Biochemist: An exposed tyrosine sits near the start of a helix in our target, the KH domain of Saccharomyces cerevisiae protein SCP160. The binder is a 93-residue minibinder.

Target: KSKMTVNIPANSVARLIGNKGSNLQQIREKFACQIDIPNEENNNASKDKTVEVTLTGLEYNLTHAKKYL

Starting binder: SIFERYERRARELVRRFRRAGDDDERAERVAREAEELPPGFIQQIFERLLERSIGLARRFVRAMRRALGDESASFEEFLEDFEERIRAAEAAN

Structural biologist: That tyrosine is the target's Tyr60, in a largely helical site that also includes Lys30, Phe31 and Asn61. The structures here are computed, so every effect on binding is a prediction, not a measurement.

Biochemist: Each trial makes swaps in the best binder so far, the reference. First, are Gln43 to Val and Phe78 to Tyr an upgrade over the start?

Structural biologist: No, a large predicted downgrade. Gln43 only grazes the target's Ala32, while Phe78, in binder helix 5, lies against the target's Tyr60 and Asn61. The variant has no reliable placement on the target. Tyrosine's hydroxyl may fit poorly, but either swap could be responsible.

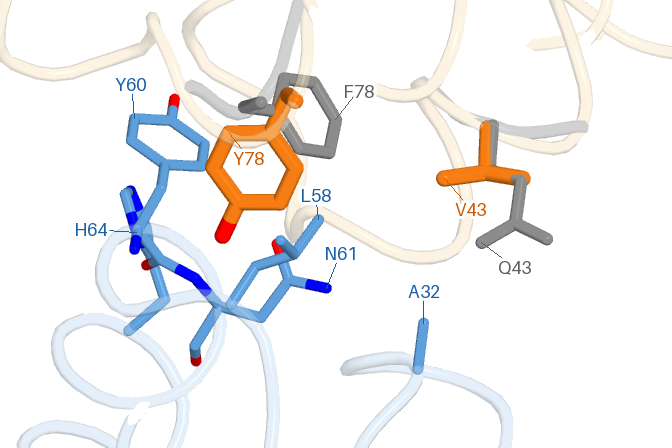
Phe78 to Tyr and Gln43 to Val, overlaid on the reference pose near target Ala32, Tyr60 and Asn61, with old side chains gray, new ones orange and target residues blue. Only one of the repeated predictions is pictured each time, with dashes for its possible hydrogen bonds; the discussion ignores those that don't recur across predictions.

Biochemist: With Phe3 to Trp and Pro39 to Trp, is the binder a weaker or stronger partner?

Structural biologist: Much weaker, the models suggest. Phe3, in helix 1, meets the target's Gln26, Lys30 and Tyr68. Pro39, in helix 3, nestles among the target's Phe31, Tyr60, Asn61 and His64. No convincing complex emerges, perhaps because tryptophan crowds one or both positions.

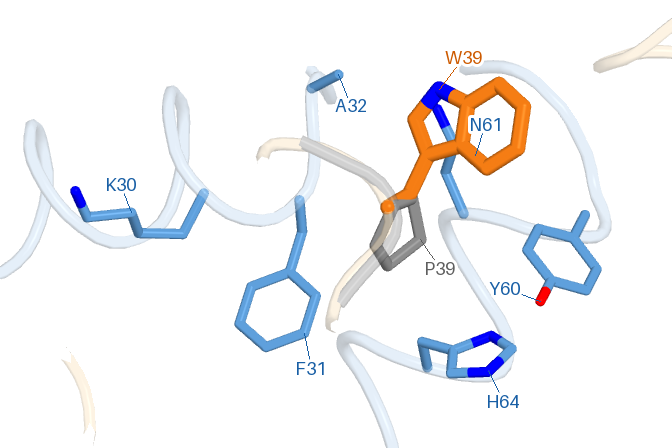
Pro39 to Trp, overlaid on the reference pose among target Phe31, Tyr60, Asn61 and His64.

Biochemist: Does Glu77 to Leu strengthen the binder's hold?

Structural biologist: No, predicted binding gets weaker. Glu77, in helix 5, touches the target's Leu58 and sits near the like-charged Glu59. Leucine should remove that repulsion and suit a greasy neighbor, yet the binding position becomes uncertain. The contacts don't explain the loss.

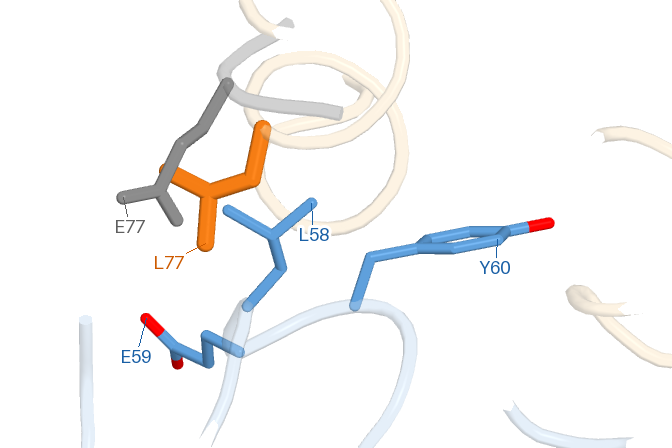
Glu77 to Leu, overlaid on the reference pose beside target Leu58 and Glu59.

Biochemist: Suppose I'm ordering Glu77 to Pro with Phe78 to Asp. Better or worse than the reference?

Structural biologist: Far worse, by prediction, with no dependable binding position. Proline can disrupt helix 5, and aspartate replaces the ring that covers the target's Tyr60 and Asn61 with a small, charged group. Either could do the damage.

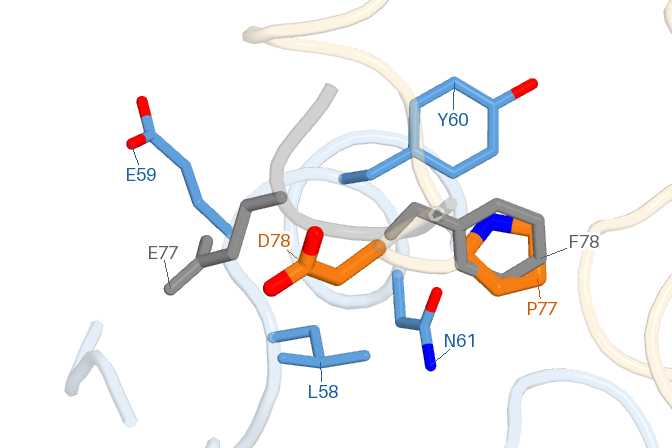
Glu77 to Pro and Phe78 to Asp, overlaid on the reference pose near target Leu58, Glu59, Tyr60 and Asn61.

Biochemist: Is Tyr6 to Trp an upgrade?

Structural biologist: Yes, a predicted upgrade. Tyr6, in helix 1, makes no lasting contact with the target, whereas tryptophan rests against the target's Tyr68. Its larger ring system probably spans a gap that tyrosine leaves open. The Trp6 variant becomes the reference.

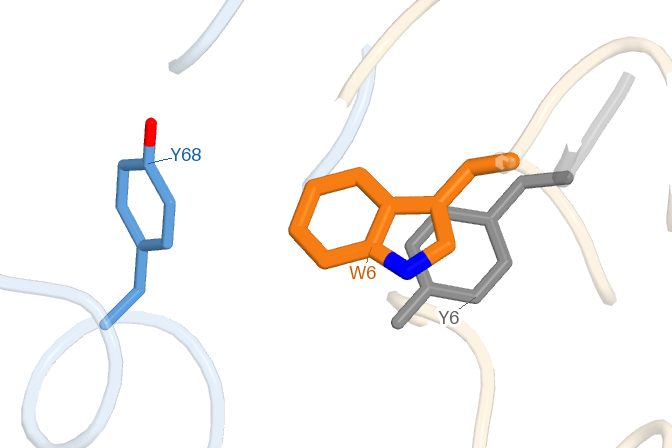
Tyr6 to Trp, with target Tyr68.

Biochemist: Is the Glu25 to Ala variant a weaker or stronger partner?

Structural biologist: Far weaker, it appears in the models. Glu25, in helix 2, has no persistent target contact, yet the variant cannot be placed with confidence. The interface offers no explanation, and the reference keeps Glu25.

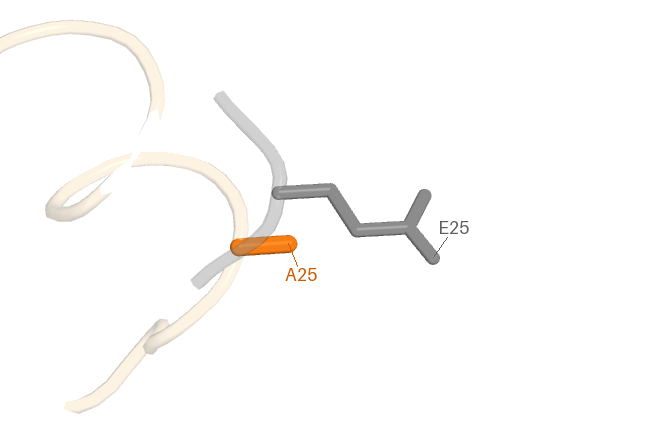
Glu25 to Ala, with no target residue close enough to draw.

Biochemist: Does Glu12 to Ala tighten the hold?

Structural biologist: No, predicted binding stays roughly where it is. Neither side chain at this helix 1 position engages the target, so the swap is not kept.

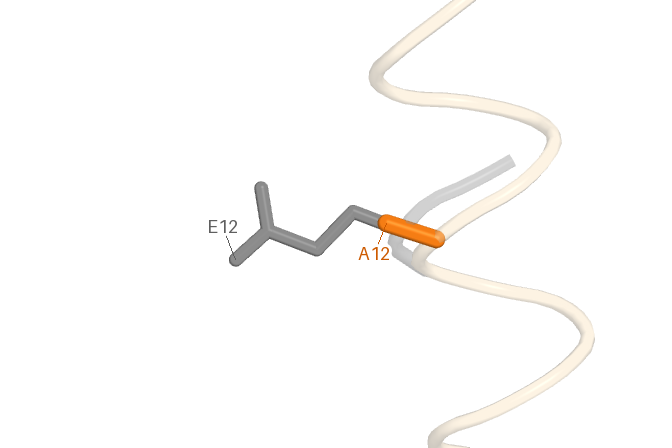
Glu12 to Ala, with no target residue within drawing range.

Biochemist: If I order Phe78 to Glu, should I expect better or worse binding?

Structural biologist: Worse; predicted binding drops sharply, and the complex is no longer well defined. This swap isolates position 78. Glutamate puts a charge where a ring lies against the target's Tyr60 and Asn61, so I infer that the nonpolar surface matters.

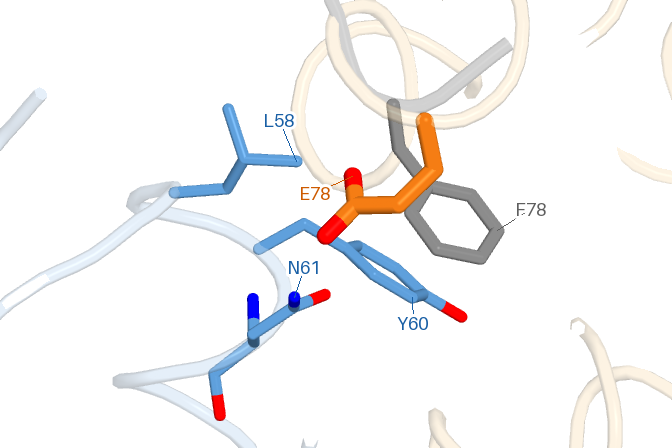
Phe78 to Glu, overlaid on the reference pose near target Leu58, Tyr60 and Asn61.

Biochemist: Is Arg11 to Ser an upgrade?

Structural biologist: No, it's predicted to be a sideways move. Neither arginine nor serine maintains a target contact from this part of helix 1. The reference is unchanged.

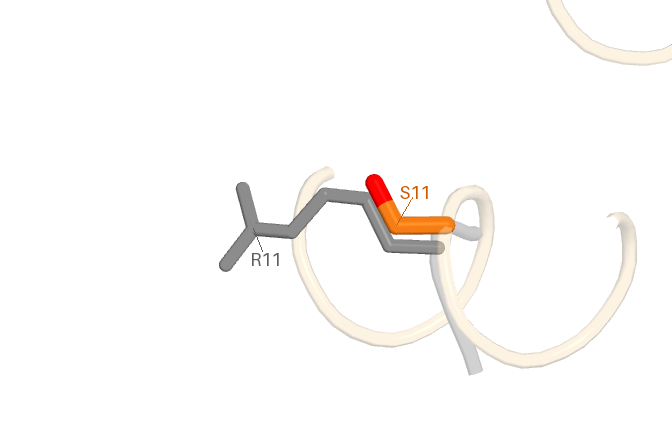
Arg11 to Ser, with no target residue near enough to show.

Biochemist: Do Glu25 to Ala and Phe41 to Val together make a weaker or stronger partner?

Structural biologist: Much stronger, the models indicate, and both swaps enter the reference. Ala25 makes no steady target contact. In helix 3, Val41 lies against the target's Lys30, as Phe41 does, but adds a backbone-to-backbone hydrogen bond with it. Binder Trp6 now also reaches the target's Lys30 and Phe31, while binder Phe3 gains the target's Asn23 and leaves Tyr68.

The smaller valine may let the binder settle closer. Since Glu25 to Ala alone fares so poorly, the comparison points to Val41, though it is never tried without Ala25.

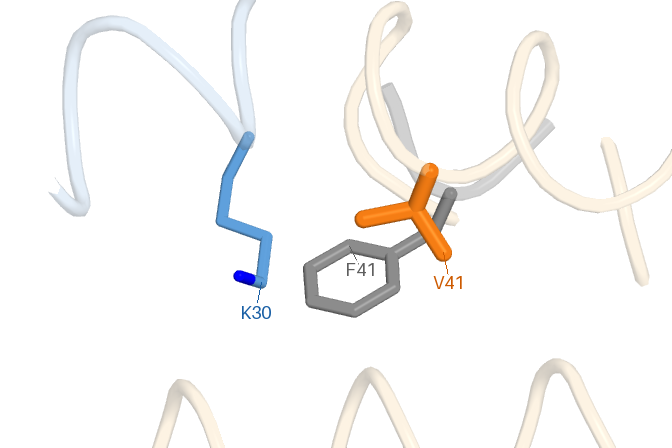
Phe41 to Val, with target Lys30.

Biochemist: Do Phe3 to Arg and Glu77 to Ile strengthen the hold?

Structural biologist: No, predicted binding gets far weaker. Arg3 forms a salt bridge with the target's Glu29 but gives up Phe3's packing against Asn23, Gln26, Ile27 and Lys30. Ile77 loses the target's Leu58, which binder Asp81 picks up. Binder Trp6 also leaves the target's Phe31 and Tyr68, and binder Glu7 stops packing against target Lys30. The salt bridge seems poor compensation, although I can't divide the blame between the swaps.

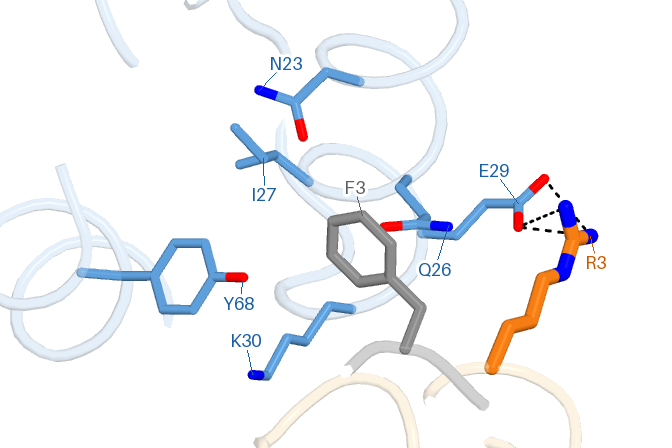
Phe3 to Arg, with target Asn23, Gln26, Ile27, Glu29 and Lys30.

Biochemist: I'm weighing an order for Pro39 to Tyr. Does it bind better or worse?

Structural biologist: Far worse, in the prediction. Proline's compact ring fits among the target's Phe31, Tyr60, Asn61 and His64, and with tyrosine no trustworthy arrangement appears. This lone swap suggests that the position needs proline's shape, its backbone rigidity, or both.

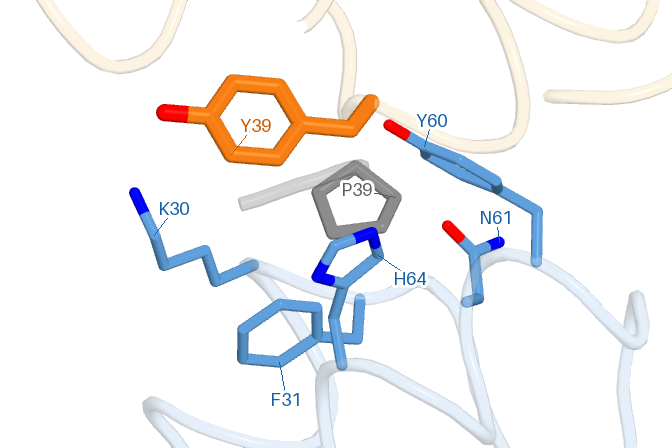
Pro39 to Tyr, with target Phe31, Tyr60, Asn61 and His64.

Biochemist: Is Glu35 to Tyr an upgrade over the reference?

Structural biologist: No, predicted binding is about the same. From helix 2, both side chains merely brush the target's Tyr60, so the new ring seems to find little to hold. Glu35 stays.

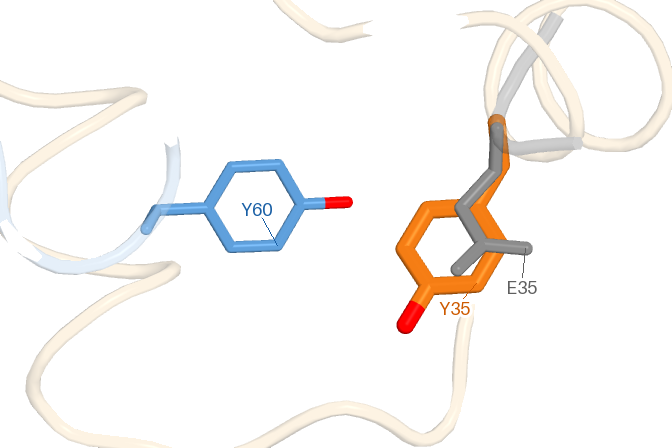
Glu35 to Tyr, beside target Tyr60.

Biochemist: Is the binder a weaker or stronger partner with Pro38 to Gly and Pro39 to Trp?

Structural biologist: Much weaker, as modeled, with no settled position on the target. Pro38 rests against the target's Phe31 from a loop. Glycine removes that side chain and may loosen the loop, while tryptophan may overfill Pro39's niche. Their separate effects are unknown.

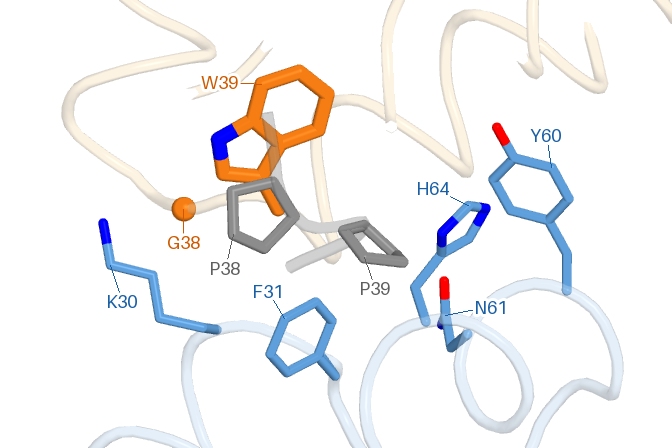
Pro38 to Gly and Pro39 to Trp, near target Phe31, Tyr60, Asn61 and His64.

Biochemist: Do Glu35 to Ile and Pro39 to Gln improve the grip?

Structural biologist: No, predicted binding weakens greatly, and the pose becomes unreliable. Glu35 only skims the target's Tyr60, so I suspect the flexible, polar glutamine replacing proline among the target's aromatic rings. This pairing can't establish that, though.

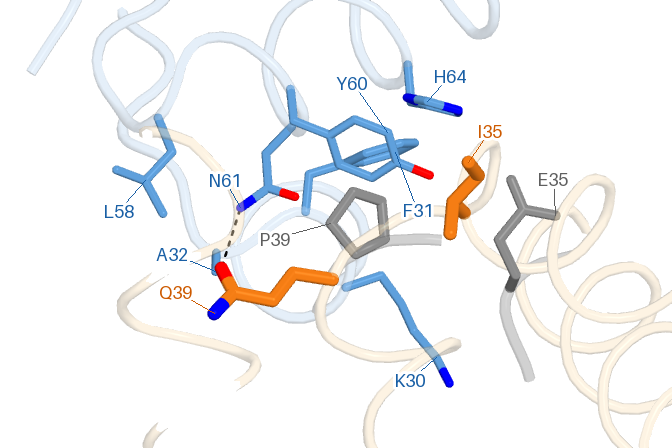
Glu35 to Ile and Pro39 to Gln, near target Phe31, Tyr60, Asn61 and His64.

Biochemist: Before ordering Glu7 to Ser with Phe78 to Glu, should I expect better or worse binding?

Structural biologist: Much worse, by prediction, with no credible pose. Glu7, in helix 1, packs against the target's Lys30 and forms a salt bridge with it, which uncharged serine cannot do. But Phe78 to Glu is very damaging alone in an earlier reference, so Glu7's own worth remains unclear.

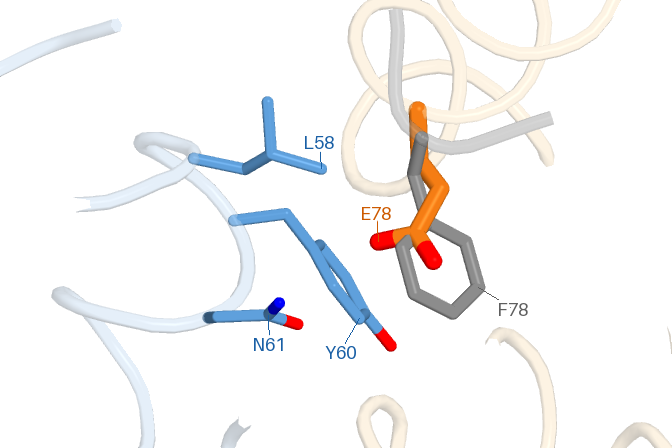
Phe78 to Glu, near target Leu58, Tyr60 and Asn61.

Biochemist: Are Ala34 to Gln and Gly40 to Asp an upgrade?

Structural biologist: No, a large predicted downgrade, leaving the binder's placement in doubt. Ala34, in helix 2, has no regular target contact, whereas Gly40, in helix 3, hydrogen-bonds backbone to backbone with the target's Lys30. Adding a side chain may obstruct that close approach, though neither swap is tried alone.

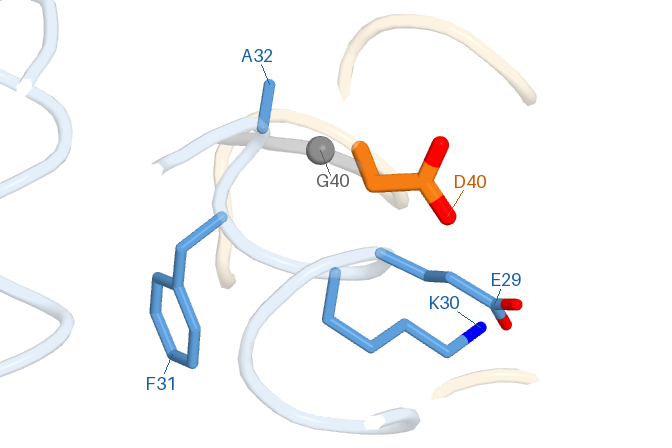
Gly40 to Asp, near target Glu29, Lys30, Phe31 and Ala32.

Biochemist: Which design comes out best overall?

Structural biologist: The one carrying Tyr6 to Trp, Glu25 to Ala and Phe41 to Val. Its interface is confidently modeled, and it is predicted to bind far better than the start.

Final binder: SIFERWERRARELVRRFRRAGDDDARAERVAREAEELPPGVIQQIFERLLERSIGLARRFVRAMRRALGDESASFEEFLEDFEERIRAAEAAN

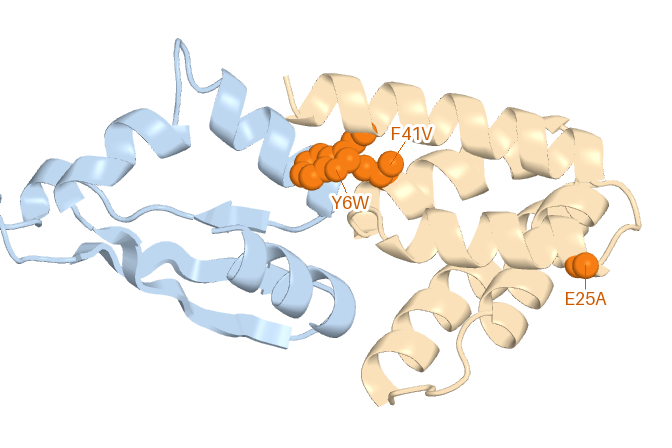
The final complex, with the target pale blue, the binder pale orange and side chains that differ from the start as orange spheres.

Biochemist: So what does this target want from a binder?

Structural biologist: Around the target's Lys30, the predictions favor aromatic side chains from binder helix 1: Phe3 along the target's Asn23, Gln26 and Ile27, and the larger Trp6 reaching its Phe31 and Tyr68. Binder Glu7 supplies an opposite charge to that lysine, and small residues, Gly40 and Val41, bond to its backbone.

They also favor compact prolines at binder positions 38 and 39 against the target's Phe31, with Pro39 extending to Tyr60, Asn61 and His64. From helix 5, Phe78 provides a nonpolar ring against the target's Tyr60 and Asn61, with Ser74 and Phe75 also meeting Tyr60 and Glu77 meeting Leu58.

The models argue against replacing Pro39 with bulky or polar residues, putting an acid at 78, or making 77 greasy. Paired swaps also urge caution about enlarging Gly40 or trading Phe3's packing for a salt bridge. The swaps tried at 11, 12 and 35 offer no predicted gain, and Ala25 is favored only in company with Val41.